# Designing a minibinder against the F200 strand of an F-box/kelch-repeat protein

F200 is the residue to know first at this site: an aromatic side chain in a target strand that includes M196 to F200. The target is the F-box/kelch-repeat protein At3g06240-like from *Rhododendron vialii*. Around F200 lie greasy residues (L175, L184, P195, I199, F203), with a few polar ones, such as Q198 and H206, among them. Proteins with an F-box typically help choose which proteins a cell tags with ubiquitin.

Every structure and every outcome on this page is computed; nothing here has been measured.

The binder is a 63-residue minibinder. Each variant is built on the baseline, the best design so far, and replaces it only if it is predicted to do better.

Target sequence: MYGFGYDESIDDYKVVGFFRNLNSSLEVEVQVCTLRTHSWRRIGIGSFPLCLPSDGLVANLNGIFVSGALHWFLGGSRSRIIVSLDLAKETHGEVMEPHYQRGTSLYKIRFRLDVLNGCLCILATYYDCTDVWVMKEYGIRESWAKLVTITYAAHPFDGYLYSQPLCILANGEILLDIQWQLALYNCKDGTFSYPMIQIFSSFSVHTYVESLVSPDTDVDSGV

Starting design: MRLIVIIVPEDEETAEAIVLLKDDNGTISELDSFEIDLPGEDEILTFEIRDGKAHLIARERRR

Backbone model:
């Protein structure tokens, strides 16, 4: 797990990494790097809950940056917490989840953190839908509100075809995978759109640009 | 790591180019987005990534 965010108090970026301690079976070491100084420091061993995502149903290995803090789900779909790391203070906390108000499901539920309009957002994906929860006032549990429920088409075999959110875009639309097809969901009007033109570029975009410029600093030395 | 570019038509003349990063764990995130002229079916778009932002640097016809 890792995170990237901005510390307004020093006008600099920070990188956060979670590392397994070799001397402890389940201890997690947290390290922070201030980007401009390349200064790495340890900010705690075992100060975080020792739950790592274990069942693959808790997405986002990347911390979600909201309100000066990075956020992660730790644990699994049945026993999880949201941990925060304040970037200015370098202290951790916990953010309480909403009362989801759906009963215990026989199906595995997928959880994802994201940002929607500057607010911390939870995407809870059930068998046939995704609930979009938004924390309208940061740090206030009672401010969690269900913005929408995205209902997917019926699966040909119950639980075979996964429809799930992939991310929330900066424009507030949600990118979805619906039956092997990309779709955009508009939270304001509840409509789906299907982009017809997709251009995939991987290393060729970086190589093409670097080949046209000077090769004195090769950006692909880590790729 | 892969870059995925989605072209989303806004009207008959413009589109939004949304640049996504897919990391080695399969996590997808938005790197950048910006408005472009709607590309034709035969157009090849070339993007440059600098300082975590995407730039459309070339438009070419293949056919």
């Amino acid at each position: 797990m890792y995170g990237f965010g901005y510390d307004e108090s020093i006008d600099d970026y920070k990188v956060v990494g979670f590392f397994r301690n070799l001397n402890s079976s389940l201890e997690v070491e947290v390290q922070v790097c201030t980007l401009r100084t390349h200064s790495w420091r340890r900010i705690g061993i075992g100060s975080f809950p020792l739950c790592l995502p274990s069942d693959g149903l808790v997405a986002n290995l990347n911390g979600i940056f909201v309100s000066g803090a990075l956020h992660w789900f730790l644990g699994g779909s049945r026993s999880r917490i949201i941990v925060s790391l304040d970037l200015a203070k370098e202290t951790h906390g916990e953010v309480m989840e909403p009362h989801y108000q759906r009963g215990t499901s026989l199906y595995k539920i997928r959880f994802r953190l994201d940002v929607l309009n500057g607010c911390l957002c939870i995407l809870a994906t059930y068998y046939d839908c995704t609930d979009v929860w938004v924390m309208k006032e940061y740090g206030i549990r009672e401010s969690w509100a269900k913005l929408v429920t995205i209902t997917y088409a019926a699966h040909p075999f119950d639980g075979y075809l996964y429809s799930q959110p992939l991310c929330i875009l900066a424009n507030g639309e949600i990118l979805l995978d619906i039956q092997w097809q990309l779709a955009l969901y508009n939270c304001k009007d509840g409509t789906f759109s299907y982009p017809m033109i997709q251009i995939f570029s991987s290393f060729s975009v970086h190589t093409y640009v670097e080949s046209l410029v000077s090769p004195d600093t090769d950006v692909d030395s880590g790729v | 790591m892969r870059l995925i570019v989605i072209i989303v038509p806004e009207d008959e003349e413009t589109a939004e180019a949304i640049v996504l990063l897919k990391d080695d764990n399969g996590t997808i995130s938005e790197l950048d987005s910006f408005e472009i002229d709607l590309p034709g079916e035969d157009e090849i778009l070339t993007f440059e990534i600098r300082d975590g932002k995407a730039h459309l640097i070339a438009r070419e016809r293949r056919r």

In the starting model, the binder's I6 (strand 1) rests against the target's L175 and P195, I18 (strand 2) against L169, and I28 (strand 3) against L166 and C167. The binder's E30, also in strand 3, makes an H-bond to the backbone of the target's A170.

## I6→L + T46→R

I6 lies in the binder's first strand, against the target's L175 and P195. T46, in strand 4, has no lasting contact with the target.

This variant is a better predicted binder and becomes the baseline. L6 keeps P195 but no longer reaches L175, and R46 touches nothing steadily. The contacts therefore don't explain the gain, and the two changes can't be separated.

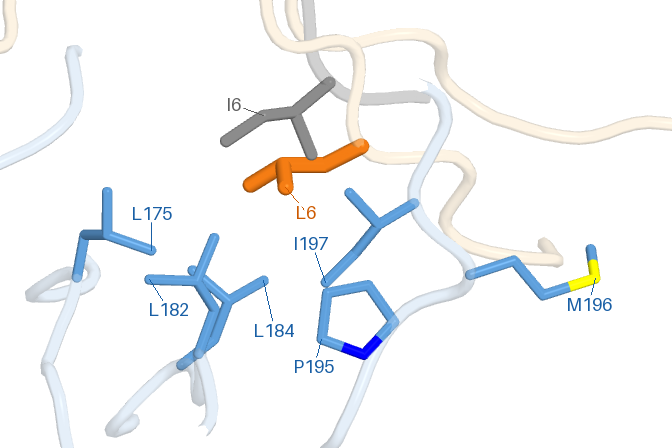
Close-up of I6→L near the target's L175, P195 and M196, with the old side chain in gray, the new one in orange and the target's residues in blue. The close-ups each come from a single predicted structure, whose polar contacts are dashed; the text counts only contacts that most of the models share.

## L6→F + V8→K + E43→N

L6 sits against the target's P195. V8, further along strand 1, lightly meets L184 and P195, and E43 in strand 4 brushes Q198.

The calculation strongly disfavors the variant, and the baseline stays. The model finds no reliable placement, so there are no new contacts to read. One likely factor is K8, which brings a positive charge to a spot lined by leucine and proline, but any of the three changes could be responsible.

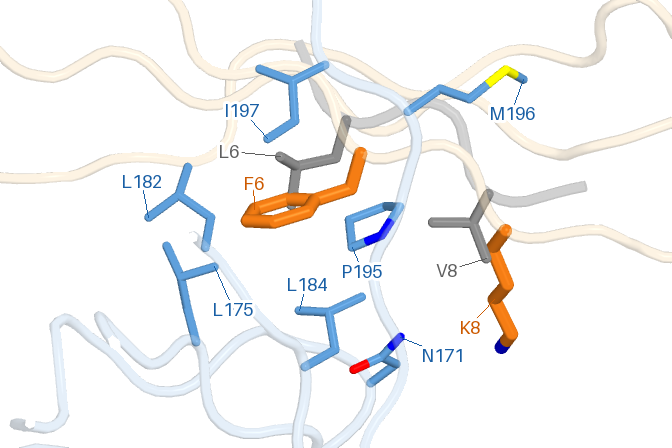
Close-up of L6→F and V8→K, laid onto the earlier design's pose, with the target's L184, P195 and M196 among the residues drawn.

## R2→D + I7→Q

R2, near the start of strand 1, grazes the target's F200 and S201. I7 packs against M196 and pairs with it, backbone to backbone.

The variant is predicted to bind about as well as the baseline, which is kept. D2 now packs against I199 and S201 and H-bonds to S201. Q7 keeps both contacts with M196 and adds an H-bond to Q198. The extra polar contacts bring no clear predicted benefit, perhaps because water satisfies these groups equally well in the unbound proteins.

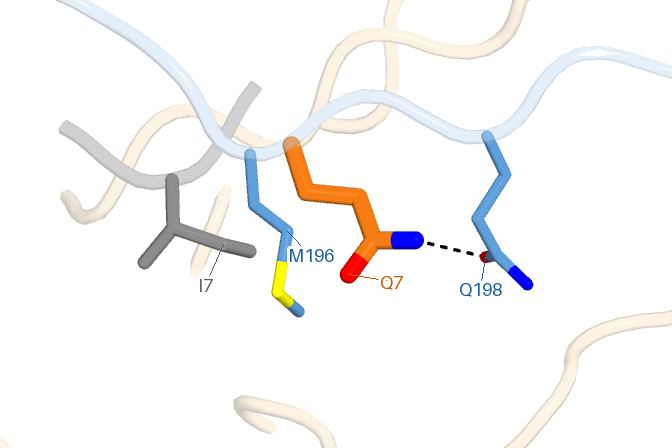
Close-up of I7→Q beside the target's M196 and Q198.

## I7→P + L45→Y

I7 again brings its packing and backbone H-bond to the target's M196. L45, in strand 4, lightly touches Q198 and F200.

This one is expected to be a far weaker binder, and the baseline holds. Its pose can't be trusted. Proline lacks the backbone N–H that other residues have, which probably suits a pairing strand badly, though L45→Y may also contribute.

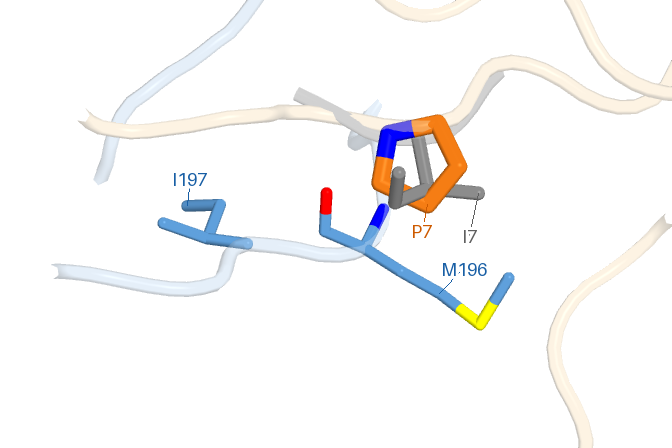
Close-up of I7→P, laid onto the earlier design's pose, with the target's M196 and I197.

## L3→R + E30→Y + I49→W

L3 packs on the target's F200 and shares a backbone H-bond with it. E30 lies against L169 and H-bonds to the backbone of A170. I49, in strand 4, packs on V205.

The variant is a much poorer predicted binder, so nothing is carried forward. No dependable interface emerges. R3 would place a charge where a greasy side chain met F200, a plausible cost, but three contacting positions change at once and the blame can't be divided.

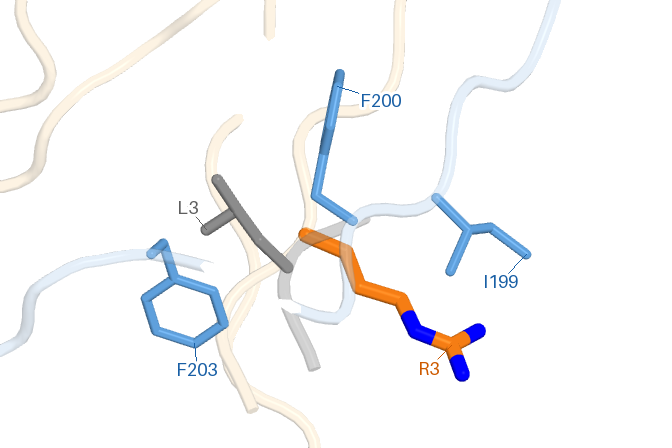
Close-up of L3→R, laid onto the earlier design's pose, with the target's I199, F200 and F203.

## V8→L + F34→M

V8 makes only light contact with the target's L184 and P195. F34, in strand 3, has no steady contact.

The calculation favors this variant by a wide margin, and both changes join the baseline. L8 now packs firmly on L184 and P195, while M34 still touches nothing steadily. Elsewhere, M1 gains F203, R2 gains I199 and I7 gains Q198. The larger greasy side chain at position 8 probably fills the contact better, although the share owed to F34→M is unknown.

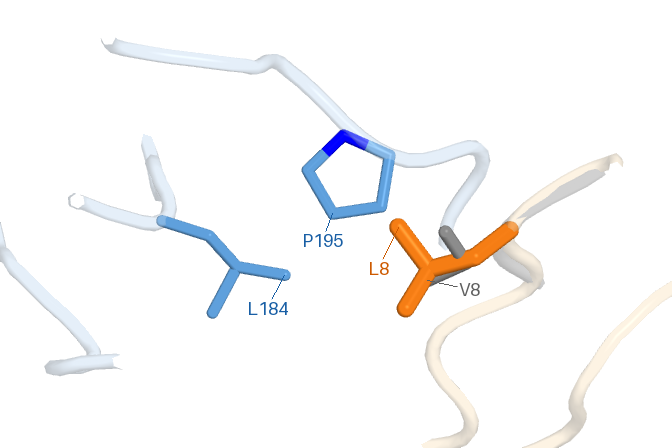
Close-up of V8→L against the target's L184 and P195.

## S29→T + L31→V + S33→A

All three positions are in strand 3, and none has a steady contact with the target.

The variant is a better predicted binder, and all three changes are carried forward. T29 lightly meets the target's N62, V31 and A33 remain without steady contacts, and the neighboring I28 now reaches L175. These small differences don't show which change matters.

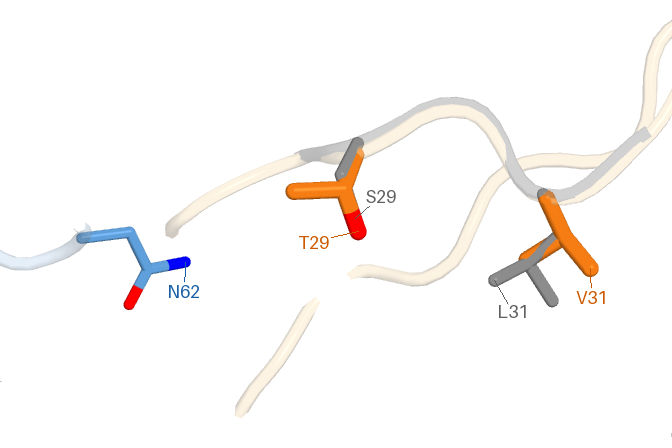
Close-up of S29→T and L31→V, with the target's N62.

## P39→V + E43→S

P39, in a loop, skims the target's M196. E43 uses its backbone to H-bond to Q198.

This variant is expected to bind far more weakly, and the baseline remains. The predicted pose is unreliable. Serine has a backbone too, so the lost glutamate side chain doesn't by itself explain why that H-bond would fail; the contacts leave the cause open.

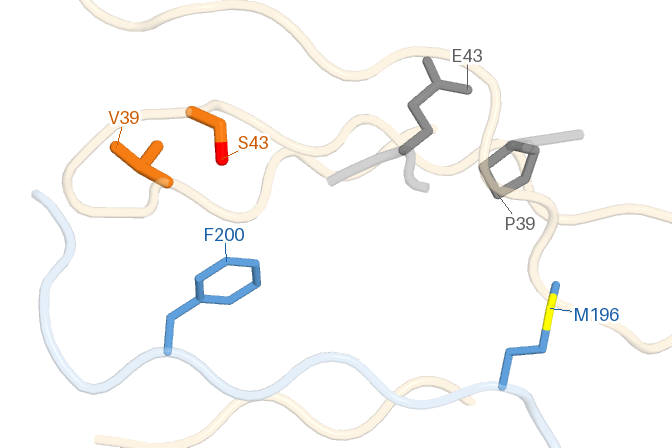
Close-up of P39→V and E43→S, laid onto the earlier design's pose, with the target's M196 and F200.

## L3→F + V5→H

L3 now packs on both F200 and F203 of the target and keeps its backbone H-bond with F200. V5 packs on F200 and pairs through its backbone with Q198.

The variant is heavily disfavored by the calculation, leaving the baseline unchanged. No confident contacts can be listed. H5 is more polar than valine and may suit the face of F200 less well, but L3→F is an equally open suspect.

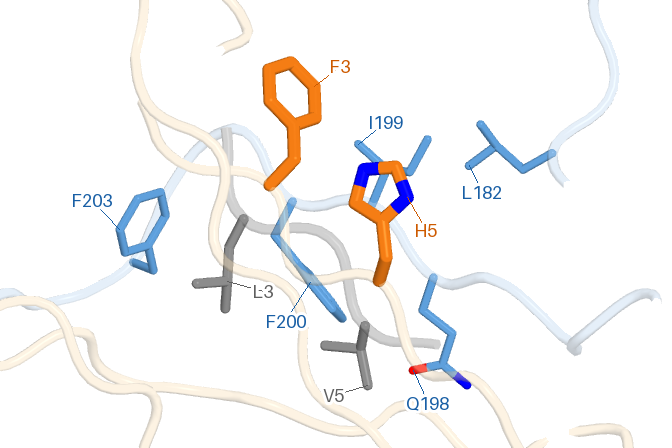
Close-up of L3→F and V5→H, laid onto the earlier design's pose, with the target's Q198, F200 and F203 among the residues drawn.

## L3→F + R46→K

L3 has the same contacts with the target's F200 and F203. R46, which had no steady contact when it was introduced, now packs on F200.

Here too the variant is a far poorer predicted binder, and the baseline stays. The binder shifts on the target. F3 holds F203 but loses F200, K46 touches nothing steadily, and M1, R2 and L21 lose their contacts with F203, I199 and F203 respectively. The bulkier F3 may not fit the old arrangement, though R46→K could also drive the shift.

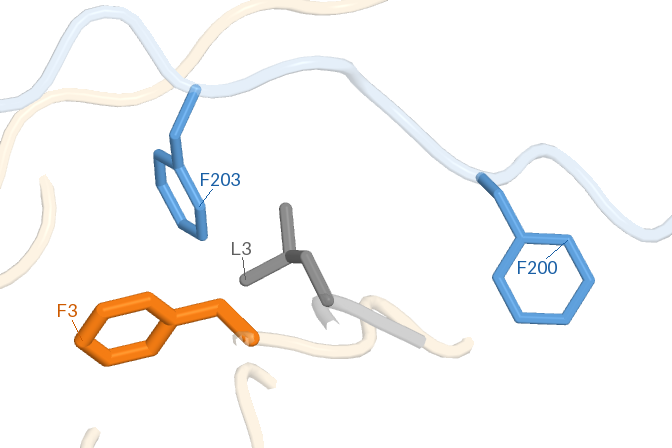
Close-up of L3→F with the target's F200 and F203.

## I4→R + L6→F + L21→K

I4 packs on the target's I199, L6 on P195, and L21, in strand 2, on F203.

The prediction is much weaker binding, and none of the changes is kept. The model offers no trustworthy pose. Two greasy side chains are replaced by positively charged ones, a likely penalty, but L6→F changes alongside them.

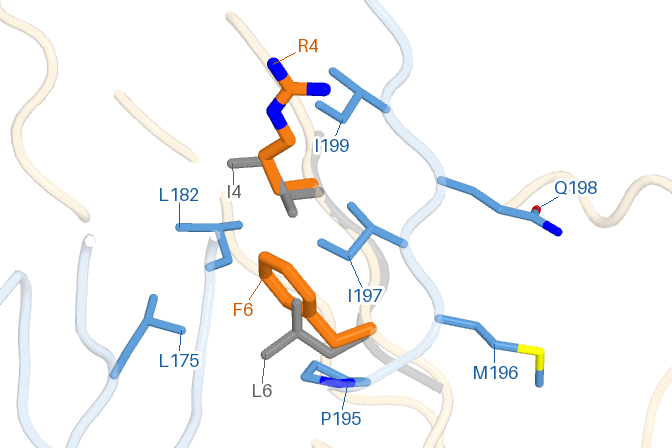
Close-up of I4→R and L6→F, laid onto the earlier design's pose, with the target's P195, I197 and I199 among the residues drawn.

## N25→M + D51→T

N25, in a loop, packs on the target's L61. D51, in the loop after strand 4, pairs through its backbone with H206, and its side chain H-bonds to the backbone of Y208.

The variant is expected to be a far weaker binder, and the baseline is retained. M25 still packs on L61, and T51 still pairs with H206, but the H-bond to Y208 is gone. That loss is the one visible difference and may matter, although an effect of M25 isn't excluded.

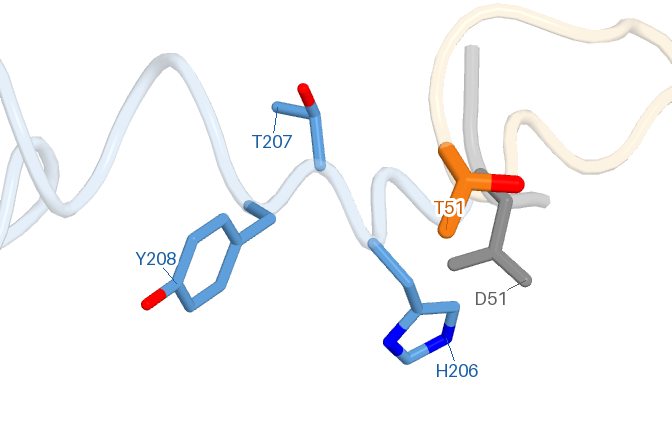
Close-up of D51→T with the target's H206, T207 and Y208.

## E30→L + I49→Q + D51→I

E30 packs on the target's L169 and A170 and H-bonds to the backbone of A170. I49 packs on F203 and V205 and pairs through its backbone with S204 and H206. D51 has the contacts described above.

The calculation disfavors this variant strongly, so the baseline stands. No pose is reliable enough to interpret. L30 and I51 can't make the side-chain H-bonds of the acids they replace, which may be costly, but I49→Q is not ruled out.

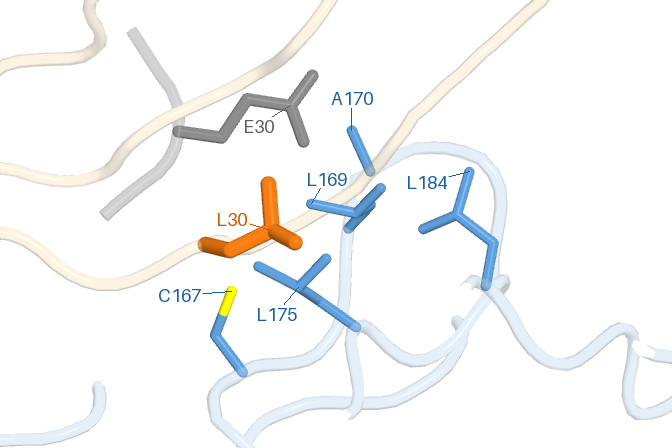
Close-up of E30→L, laid onto the earlier design's pose, with the target's L169 and A170 among the residues drawn.

## L21→P + I44→T

L21 packs on the target's F203, and I44, in strand 4, on F200.

This is a far poorer predicted binder, and the baseline is unchanged. Its placement is uncertain. Both changes take greasy bulk away from an aromatic neighbor, a reasonable explanation that doesn't say which loss counts more.

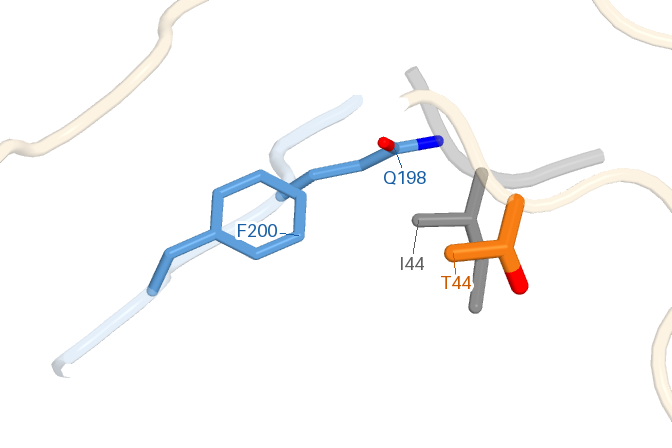
Close-up of I44→T, laid onto the earlier design's pose, with the target's Q198 and F200.

## M1→Q + R2→E

M1 packs on the target's F203, and R2 on I199.

The variant is predicted to be roughly level with the baseline, which stays in place. Q1 and E2 keep those contacts, while L3 loses its packing on F200 and I28 loses L175. Reversing the charge at position 2 seems to be tolerated, perhaps because its neighbor I199 is uncharged.

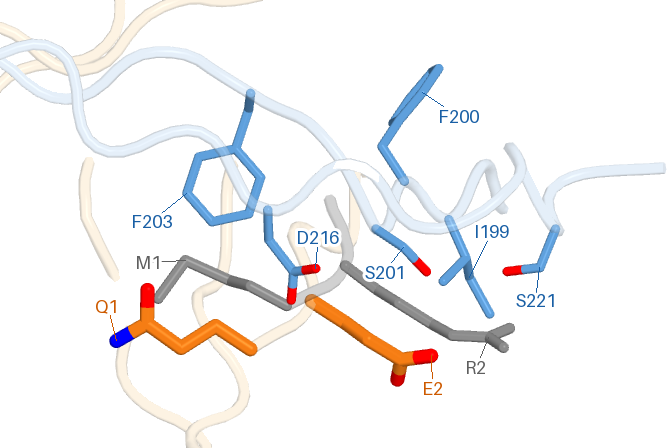
Close-up of M1→Q and R2→E, with the target's I199 and F203 among the residues drawn.

## F47→D + R50→E

F47, in strand 4, lightly touches the target's F203. R50, in the same strand, packs on H206.

The variant is expected to be a much weaker binder, and neither change is adopted. The model gives no dependable contacts. D47 swaps an aromatic ring for a charge near F203, which may hurt, but the charge reversal at position 50 can't be separated from it.

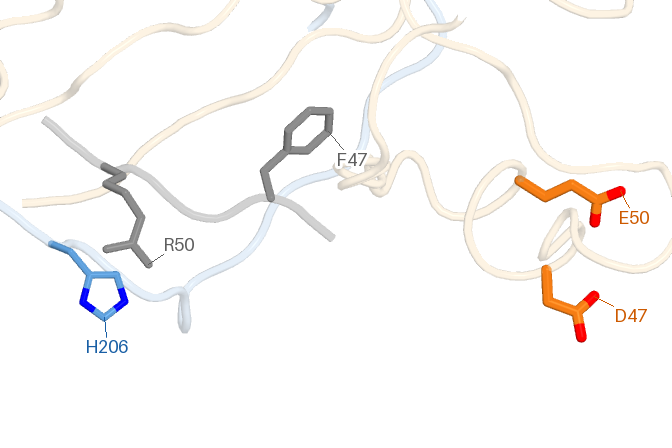
Close-up of F47→D and R50→E, laid onto the earlier design's pose, with the target's H206.

## The final design

The overall best is the baseline carrying I6→L, T46→R, V8→L, F34→M, S29→T, L31→V and S33→A. It is a far better predicted binder than the starting design, and its modelled interface is confident.

Final design: MRLIVLILPEDEETAEAIVLLKDDNGTITEVDAMEIDLPGEDEILRFEIRDGKAHLIARERRR

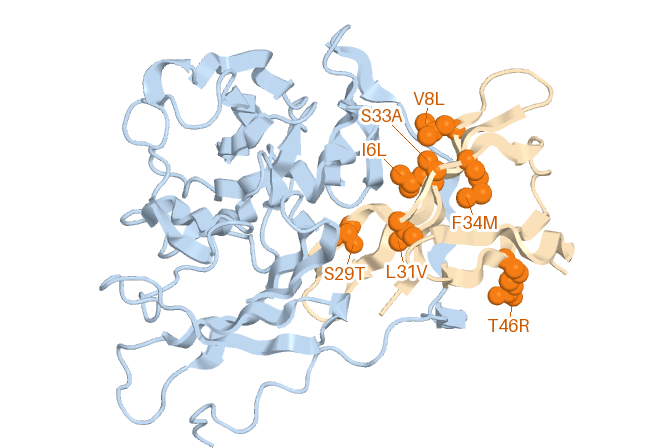
The whole final complex, with the target in pale blue, the binder in pale orange and the side chains that differ from the start as orange spheres.

## What this target wants from a binder

The predictions favor a greasy first strand paired with the target's M196–F200 strand. L3, V5 and I7 pair through their backbones with F200, Q198 and M196, while L3, I4, V5, L6 and L8 supply aliphatic packing. Leucine at position 8 belongs to the largest single gain, though F34→M came with it. At position 6, isoleucine and leucine both give confident predicted interfaces; phenylalanine appears only in variants that do much worse, always with other changes. The same holds for phenylalanine at position 3.

Strand 4 forms the second half of the interface. I44 and R46 pack on F200, and I49 packs on F203 and V205 while pairing with S204 and H206. L21, in strand 2, adds a greasy contact to F203. The predictions favor keeping all of these.

Two acids are worth keeping for their side-chain H-bonds to the target's backbone: E30 to A170 and D51 to Y208. Every variant that changes either one is predicted to do far worse, but never with that change alone.

Some positions are more forgiving. Position 2 accepts arginine, aspartate or glutamate, and position 7 accepts glutamine, with little predicted effect. Proline at position 7 occurs only in a much weaker predicted variant.

The predictions advise against putting charge into the greasy contacts at positions 3, 4, 8 and 21, and against proline in the pairing strand. Since each of these changes was tried only in combination, they are cautions, not proven rules.